Researcher: The site's most distinctive residue is a target arginine, a positive charge on a strand beside a largely hydrophobic patch. The target is an aminotransferase class III-fold pyridoxal phosphate-dependent enzyme from a Candidatus Poseidoniales archaeon, possibly just one domain of it.

The target sequence is: MTTNPRALETAVAVLGQITPELRTNIRERGNELVEKLTALAEKMPEIILKVQGTGLLCSAELDPETHQVVGFGQVEELCRTMGLGIIHGGKNALRFTPHFGITSEEIDLIIEIVERALIFHANDNS

The starting 86-residue minibinder is: SEEDFKKFIKLRIILLIYEMFGDDEEILEKLVEAVENFFEKNESFSEEKIRELLEKLLKVLEEEGVSEGDADFFVELVLEDIAEAQ

Computed backbone of the complex, before any changes:
């Protein structure tokens, strides 16, 4: 979570040099990410209540009665322990902000880790 | 410090703009320009100033034909980032 201001300035400067190839990737992979998250939500409609995405930024709102995002042992932490650095947002949502060069393989891994974390959470907190 | 907070929020907003609108060069450029101009002109960062910034950014989004849903999502995320930083 804590990033020193110098590192953040460097990240913004690098990201501000978006090439035509990266613009295409943002559009195509962004559509892919939101589509695959939506498909996951359709498989788990009682857990994932809403998926929203614009560009590469996506959000998946979880039902707080079954899956809290924030907290010790909750979904955000589980994703992190499984290798997915994700943040929380909104009123109990996972926020996805992948790097602009993300690949379809990395998107598939994101979906796999999220699904695995949600199932693990359901089984461990029952 | 207030200067560190202001700088952090500016960079977070620019990152959101890149993530959400980086596929559209014209929208991206107009949004980033509006943010840069706002933070260059304003030494203080208050709720009134935040509202002014968001109104400017929403005007750009509307003029560029960005859907109400995408614009509302962007505003929600900016407000979330500001709240988390406080």
């Amino acid at each position: 979570m804590t990033t020193n201001p110098r590192a953040l300035e460097t990240a913004v400067a690098v990201l501000g040099q978006i090439t035509p190839e990266l613009r295409t990737n943002i559009r195509e992979r962004g559509n892919e990410l939101v589509e695959k998250l939506t498909a996951l939500a359709e498989k788990m409609p009682e857990i994932i209540l809403k998926v929203q995405g614009t560009g590469l930024l996506c959000s998946a709102e979880l039902d707080p009665e079954t899956h809290q995002v924030v907290g010790f042992g909750q979904v955000e932490e589980l994703c992190r322990t499984m290798g997915l650095g994700i943040i929380h947002g909104g009123k109990n949502a996972l926020r996805f902000t992948p790097h602009f060069g993300i690949t379809s393989e990395e998107i598939d891994l994101i979906i796999e880790i999220v699904e695995r974390a949600l199932i693990f959470h359901a089984n461990d907190n029952s | 410090s207030e200067e560190d907070f202001k700088k952090f929020i500016k960079l977070r907003i620019i990152l959101l703009i890149y993530e959400m609108f980086g596929d559209d060069e014209e929208i991206l450029e107009k949004l980033v320009e509006a943010v840069e101009n706002f933070f260059e002109k304003n030494e203080s960062f208050s709720e009134e100033k935040i509202r002014e910034l968001l109104e400017k950014l929403l005007k750009v989004l509307e003029e560029e034909g960005v859907s109400e849903g995408d614009a509302d999502f962007f505003v929600e995320l900016v407000l979330e980032d500001i709240a988390e930083a406080q």

Modeller: Every structure and outcome here comes from computation, with no assay behind it.

Researcher: Classify the binder candidate p.Lys7Tyr + p.Asp23Gln + p.Asp70Tyr + p.Phe73Tyr as affinity-enhancing, affinity-reducing or neutral.

Modeller: Strongly affinity-reducing, by prediction, with no reliable binding mode. In the starting binder, Lys7 and Asp23 form salt bridges with target Glu9 and Arg27. On binder helix 4, Asp70 hydrogen-bonds to target Thr54, while Phe73 lies across target Gln52, Gly53, Thr54, Leu57 and Ser59. Two tyrosines may crowd that strand surface, but no single mutation can be blamed.

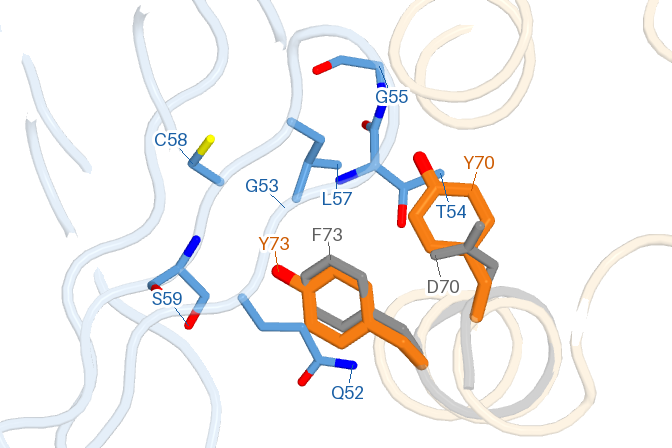
The p.Phe73Tyr and p.Asp70Tyr mutations, laid onto the earlier pose near target Thr54 and Leu57, with old side chains gray, new ones orange and target residues blue. Dashes in these pictures mark polar contacts in a single prediction; the discussion ignores those that don't recur across predictions.

Researcher: Does p.Gly22Tyr push affinity up or down?

Modeller: Far down, the model predicts. Binder Gly22, in the loop after helix 1, hydrogen-bonds through its backbone to target Arg23. With tyrosine, the complex has no dependable arrangement. Glycine needs little room and allows unusual backbone angles, and this turn may require both.

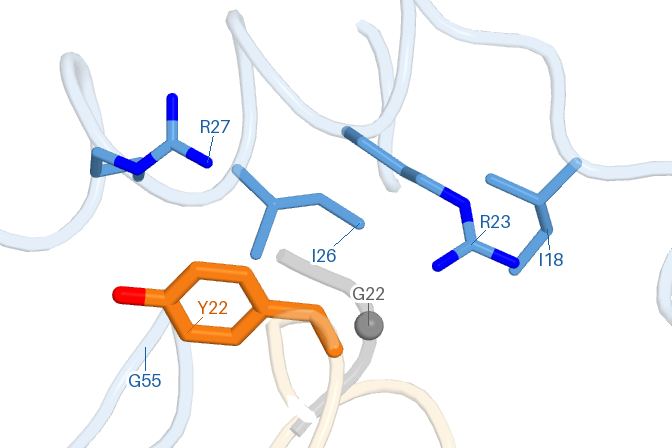
The p.Gly22Tyr site with target Ile18, Arg23, Ile26 and Arg27.

Researcher: Is binding diminished with p.Lys7Gly?

Modeller: No, predicted binding is enhanced, making this the best design so far. The lysine on binder helix 1 gives up its salt bridge with target Glu9, and glycine makes no lasting contact. Elsewhere, binder Glu80 gains contact with target Gly89. These changes hardly explain the improvement, but the salt bridge appears dispensable.

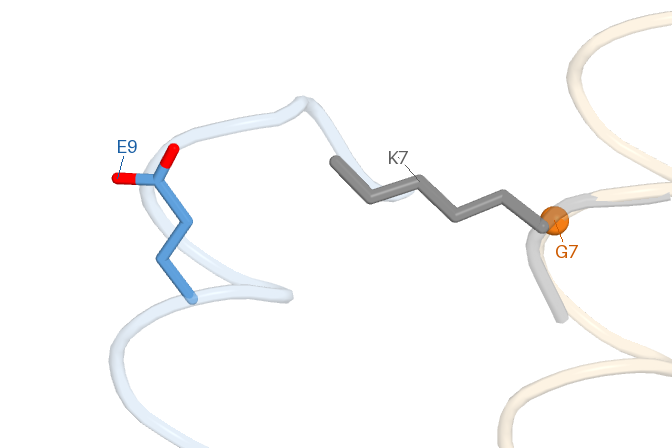
The p.Lys7Gly site beside target Glu9.

Researcher: Building on that, how would you classify p.Gly7Ile + p.Asp70Thr?

Modeller: As affinity-reducing in the prediction, so Gly7 and Asp70 stay. Binder Ile7 only grazes target Pro5 and Glu9. Binder Thr70 still touches target Thr54 but lacks aspartate's hydrogen bond, and binder Phe73 loses contact with that same threonine. A looser hold there is a plausible cause, though the mutations are not separated.

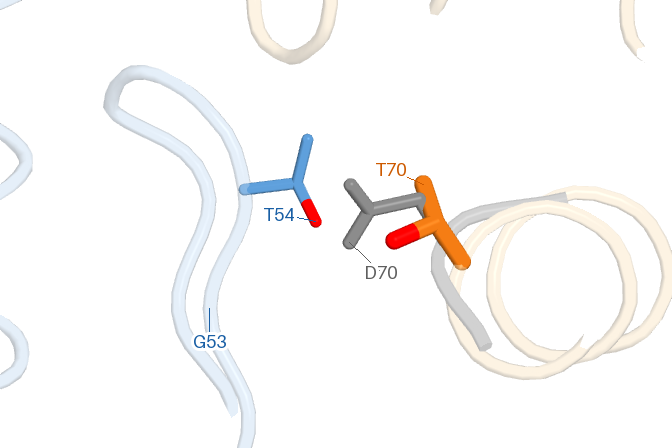
The p.Asp70Thr site with target Gly53 and Thr54.

Researcher: Which way does p.Phe21His move affinity?

Modeller: Sharply down, as modelled. Phe21, at the end of binder helix 1, rests against target Thr54, whereas the smaller, more polar histidine scarcely reaches it. Binder Asp70 and Phe73 also lose their packing on Thr54, and binder Met20 loses its backbone hydrogen bond to target Gly55. The phenyl ring seems to support this whole cluster.

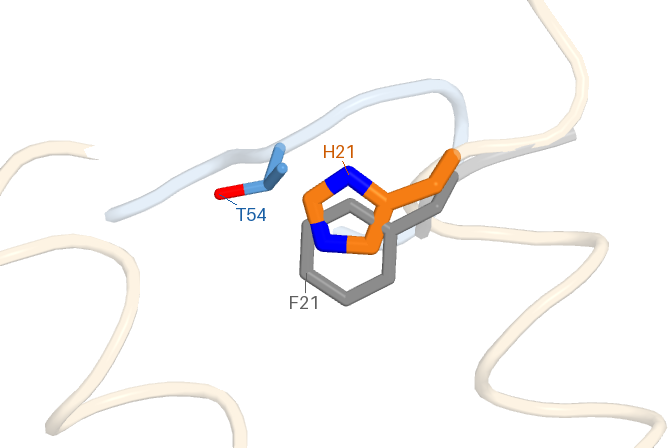
The p.Phe21His site beside target Thr54.

Researcher: Does binding suffer with p.Met20Arg + p.Glu80Asp?

Modeller: Yes, predicted binding is greatly diminished, and the binder's placement becomes uncertain. Its Met20 covers target Thr54 and Leu57, an awkward place for a charge. Its Glu80, on helix 4, pairs with target Arg95, the arginine you mentioned, and hydrogen-bonds to the backbone of target Gly90. Aspartate keeps the charge but may be too short to do both. Either mutation could be responsible.

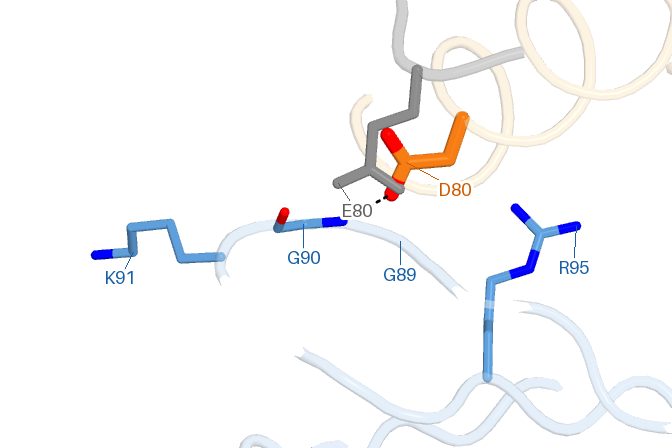
The p.Glu80Asp site with target Gly89, Gly90, Lys91 and Arg95.

Researcher: What class does p.Lys10Met fall into?

Modeller: Neutral, by prediction, and it is not kept. Lys10 on binder helix 1 has no stable partner on the target. Methionine adds a hydrophobic contact with target Leu8, while binder Glu80 slips off target Gly89. An added contact need not bring a net gain.

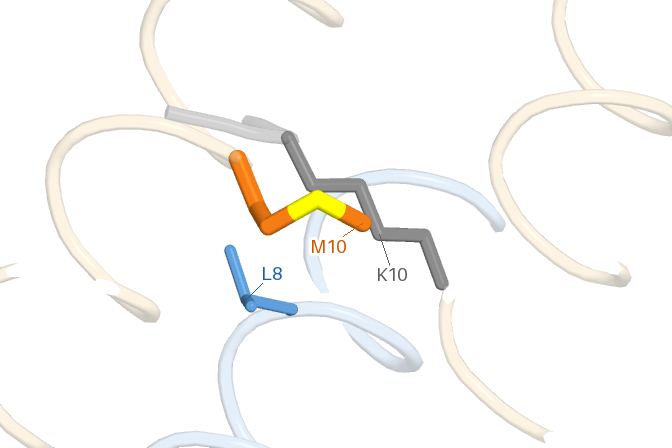
The p.Lys10Met site beside target Leu8.

Researcher: I'd welcome your opinion on the direction of p.Glu3Arg + p.Asp23Gly + p.Glu36Met + p.Glu43Pro.

Modeller: Up, in predicted affinity, and all four join the best design so far. Binder positions 3, 36 and 43 have no persistent target contact before or after. In the binder loop, Gly23 keeps the backbone hydrogen bond to target Arg27 but drops aspartate's salt bridge and its packing against target Ile26 and Arg27. Binder Glu80 also leaves target Gly89. The contacts don't account for the gain, and no one mutation can take credit.

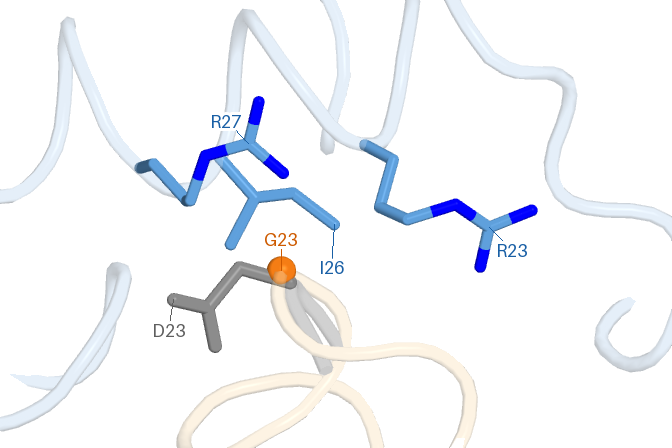
The p.Asp23Gly site with target Arg23, Ile26 and Arg27.

Researcher: Is binding weakened by p.Ile14Val + p.Tyr18Ile + p.Gly22Tyr + p.Glu25Trp?

Modeller: Yes, severely in the prediction, which yields no trustworthy complex. Beforehand, binder Ile14 brushes target Val12, binder Tyr18 lies against target Leu15, Gly16, Ile18 and Phe100, and binder Glu25 meets target Arg23. Tyrosine at binder position 22 is already very damaging alone, so this says little about the other three.

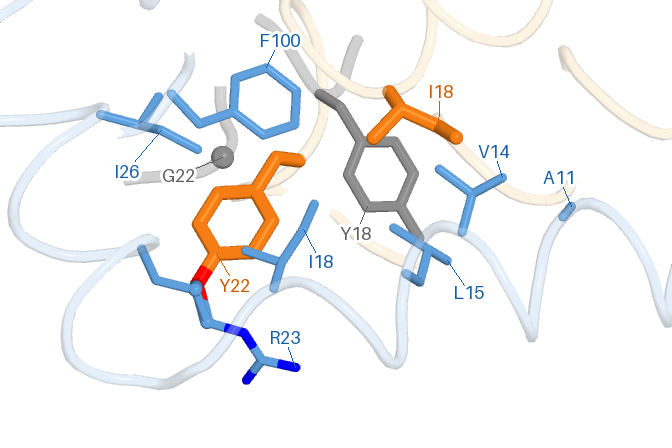
The p.Tyr18Ile and p.Gly22Tyr sites with target Leu15, Ile18, Arg23 and Phe100.

Researcher: Classify p.Tyr18Phe + p.Glu25Tyr + p.Glu80Arg + p.Asp81Thr.

Modeller: Strongly affinity-reducing, as computed, with no clear docking position. Binder position 18 loses only a hydroxyl, and position 25 loses its negative charge beside target Arg23. Binder Glu80 and Asp81 both pair with target Arg95, so making one positive and the other neutral probably turns attraction into repulsion. That is my leading suspicion among the four.

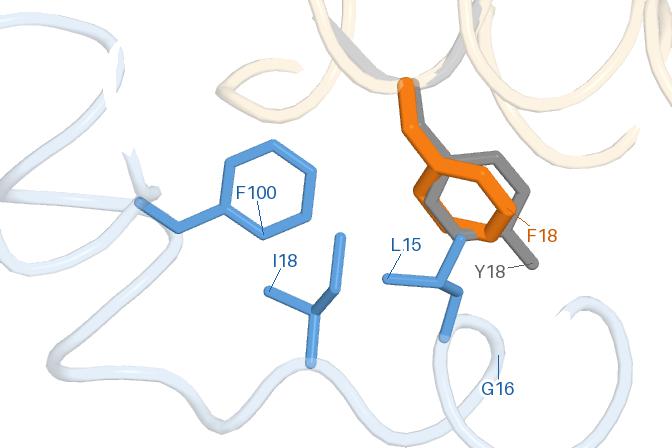
The p.Tyr18Phe mutation, laid onto the earlier pose near target Leu15, Gly16, Ile18 and Phe100.

Researcher: Does p.Leu11Glu + p.Glu80Phe raise or lower affinity?

Modeller: It lowers predicted affinity a great deal. On binder helix 1, Leu11 touches target Leu8 and Val12, while glutamate keeps only Leu8 and brings a charge to that greasy surface. Binder Phe80 sits against target Gly89 and Gly90 but forms neither the hydrogen bond to Gly90 nor the salt bridge with target Arg95. Both mutations look like chemical mismatches.

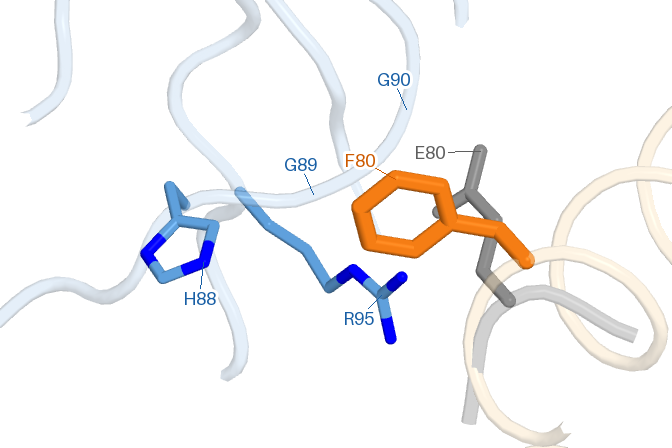
The p.Glu80Phe site with target His88, Gly89, Gly90 and Arg95.

Researcher: Is binding reduced with p.Glu19Asp + p.Glu80Leu?

Modeller: Yes, heavily, the model suggests, and it cannot place the binder with confidence. Binder Glu19 makes a backbone-to-backbone hydrogen bond with target Leu56 and nestles against target Leu57, Thr97 and Phe100. Aspartate may be too short to fill that space, while leucine at binder position 80 cannot pair with target Arg95. Their shares of the loss are unknown.

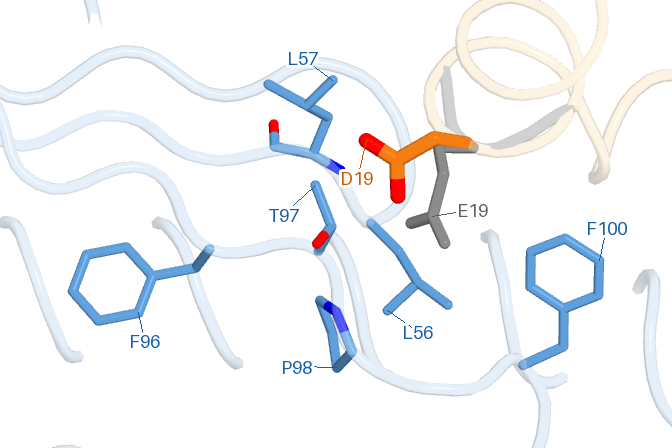
The p.Glu19Asp mutation, laid onto the earlier pose near target Leu56, Leu57, Thr97 and Phe100.

Researcher: How do you class p.Arg12Leu + p.Met20Ile + p.Glu25Gln + p.Glu80Gln?

Modeller: Predicted to be strongly affinity-reducing, without a credible bound structure. Removing binder Arg12 should ease repulsion from target Arg95, but binder Gln80 forfeits a salt bridge to that same residue. Branched Ile20 may also fit target Thr54 and Leu57 less well than flexible methionine, and Gln25 removes a charge near target Arg23. Any benefit is masked.

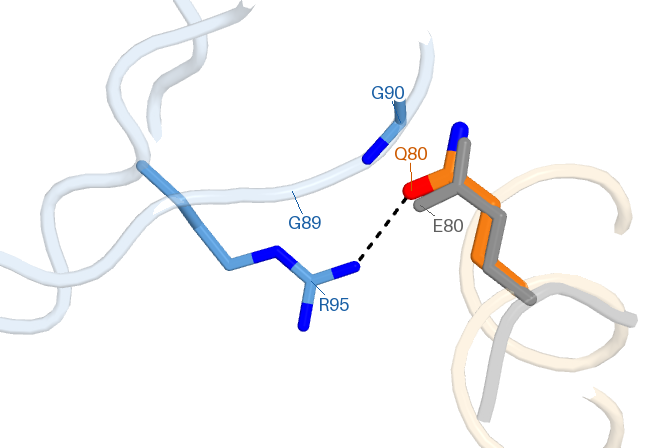
The p.Glu80Gln site with target Gly89, Gly90 and Arg95.

Researcher: Up or down for p.Tyr18Ile + p.Gly22Pro?

Modeller: Steeply down in the prediction, with the binding mode unresolved. Binder position 18 trades its ring for a smaller branched group facing target Leu15, Ile18 and Phe100. Binder Gly22 lies lightly against target Ile18, Arg23 and Ile26, and proline would restrict its backbone. That fits a turn needing glycine, although this pair cannot establish it.

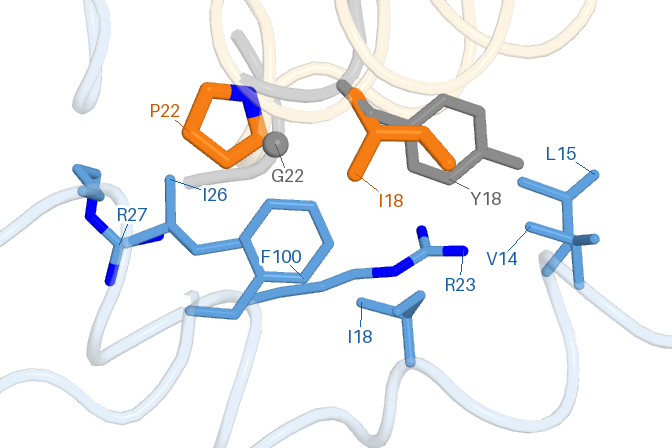
The p.Tyr18Ile and p.Gly22Pro sites with target Leu15, Ile18, Arg23 and Phe100.

Researcher: Is binding diminished with p.Gly23Trp + p.Glu84His?

Modeller: Yes, modelled binding is greatly diminished. Binder Trp23 leans on target Ile26 and Arg27 but loses the backbone hydrogen bond to Arg27. On binder helix 4, His84 presses against target His88, which glutamate only skims, and binder Tyr18 loses target Gly16. The bulky tryptophan may distort the loop, though histidine could contribute too.

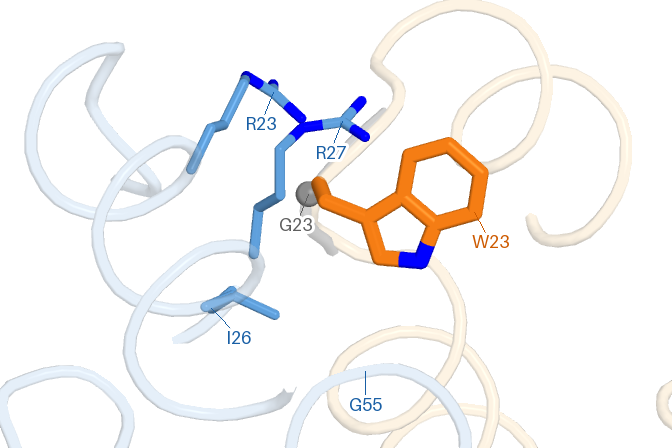
The p.Gly23Trp site with target Arg23, Ile26 and Arg27.

Researcher: How would you classify p.Leu77Asn?

Modeller: Neutral in the model, so it is not adopted. Like leucine, asparagine on binder helix 4 touches target Leu57, and it adds hydrogen bonds with target Arg95. However, binder Tyr18 loses target Gly16, binder Glu19 loses target Leu57, and binder Met20 loses its backbone bond to target Gly55. Gains and losses may cancel.

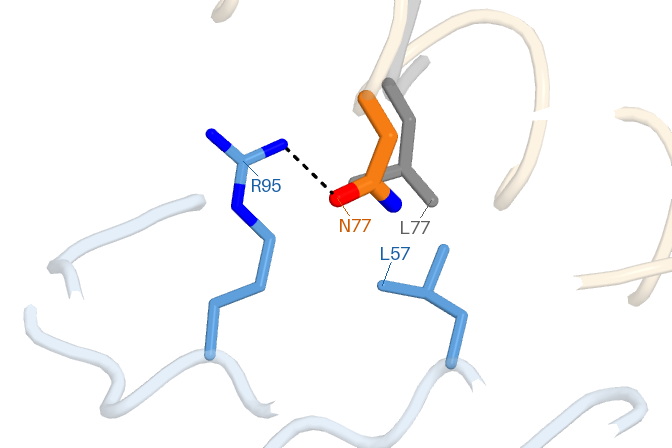
The p.Leu77Asn site with target Leu57 and Arg95.

Researcher: And which way does p.Tyr18Ile + p.Leu77Asn push affinity?

Modeller: Up, by prediction, giving a new best design so far. Binder Asn77 again touches target Leu57 and hydrogen-bonds to target Arg95. Binder Ile18 keeps target Ile18 and Phe100 but releases Leu15 and Gly16. The binder shifts, and on its helix 2, Leu28 reaches target Leu15 and Ile18, while Glu29 also meets Leu15. That apparently outweighs losing binder Leu11's contact with target Leu8, Glu19's with target Leu57 and Met20's backbone bond to target Gly55.

Since Asn77 alone is neutral, isoleucine makes the difference in this background, perhaps by leaving room for helix 2. Both earlier candidates with Ile18 also replace binder Gly22, which may have hidden its value.

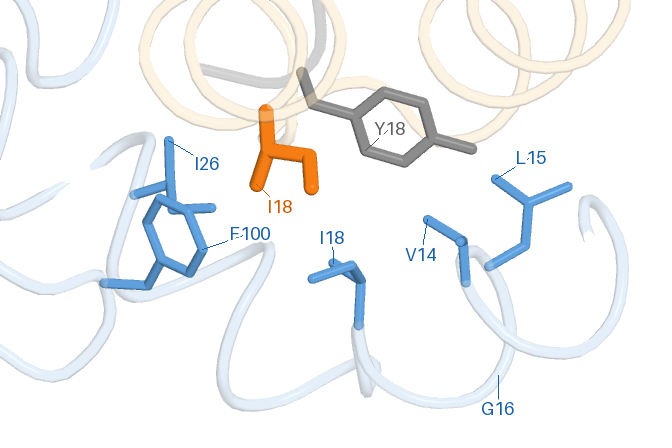
The p.Tyr18Ile site with target Val14, Leu15, Ile18 and Phe100.

Researcher: Which design is best overall?

Modeller: That one, with a confidently modelled interface and a far better predicted result than the start. It carries p.Glu3Arg + p.Lys7Gly + p.Tyr18Ile + p.Asp23Gly + p.Glu36Met + p.Glu43Pro + p.Leu77Asn.

Its sequence is: SERDFKGFIKLRIILLIIEMFGGDEEILEKLVEAVMNFFEKNPSFSEEKIRELLEKLLKVLEEEGVSEGDADFFVENVLEDIAEAQ

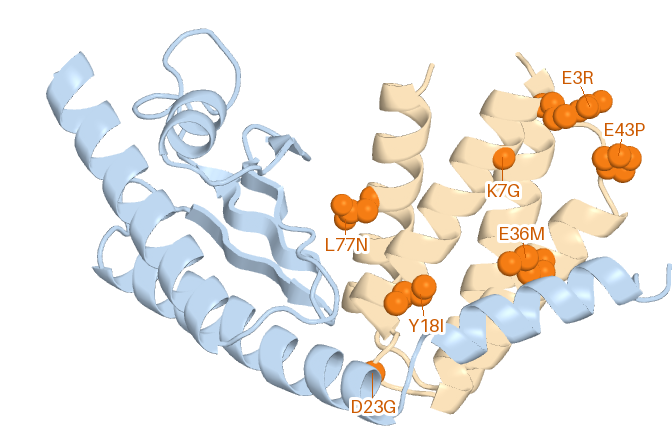
The whole final complex, with the target pale blue, the binder pale orange and side chains that differ from the start as orange spheres.

Researcher: What does this target want from a binder?

Modeller: The predictions favor hydrophobic cover over target Thr54 and Leu57 from binder Met20, Phe21 and Phe73, with Asp70 hydrogen-bonding to Thr54 and Glu19 bonding to the target's Leu56 backbone. Around target Arg95, they favor acidic binder Glu80 and Asp81, with polar Asn77 alongside. Every candidate replacing Glu80 fares far worse, though each carries other mutations.

They also favor compact, hydrophobic Ile18 on the binder, at least with Asn77. In that arrangement, binder Leu28, Val32 and Met36 line the target helix bearing Thr10, Ala11 and Leu15.

They disfavor bulk or rigidity at binder Gly22, histidine in place of Phe21 and, less certainly, a large residue at Gly23 or a new charge on the hydrophobic contacts. The starting salt bridges from binder positions 7 and 23 appear unnecessary.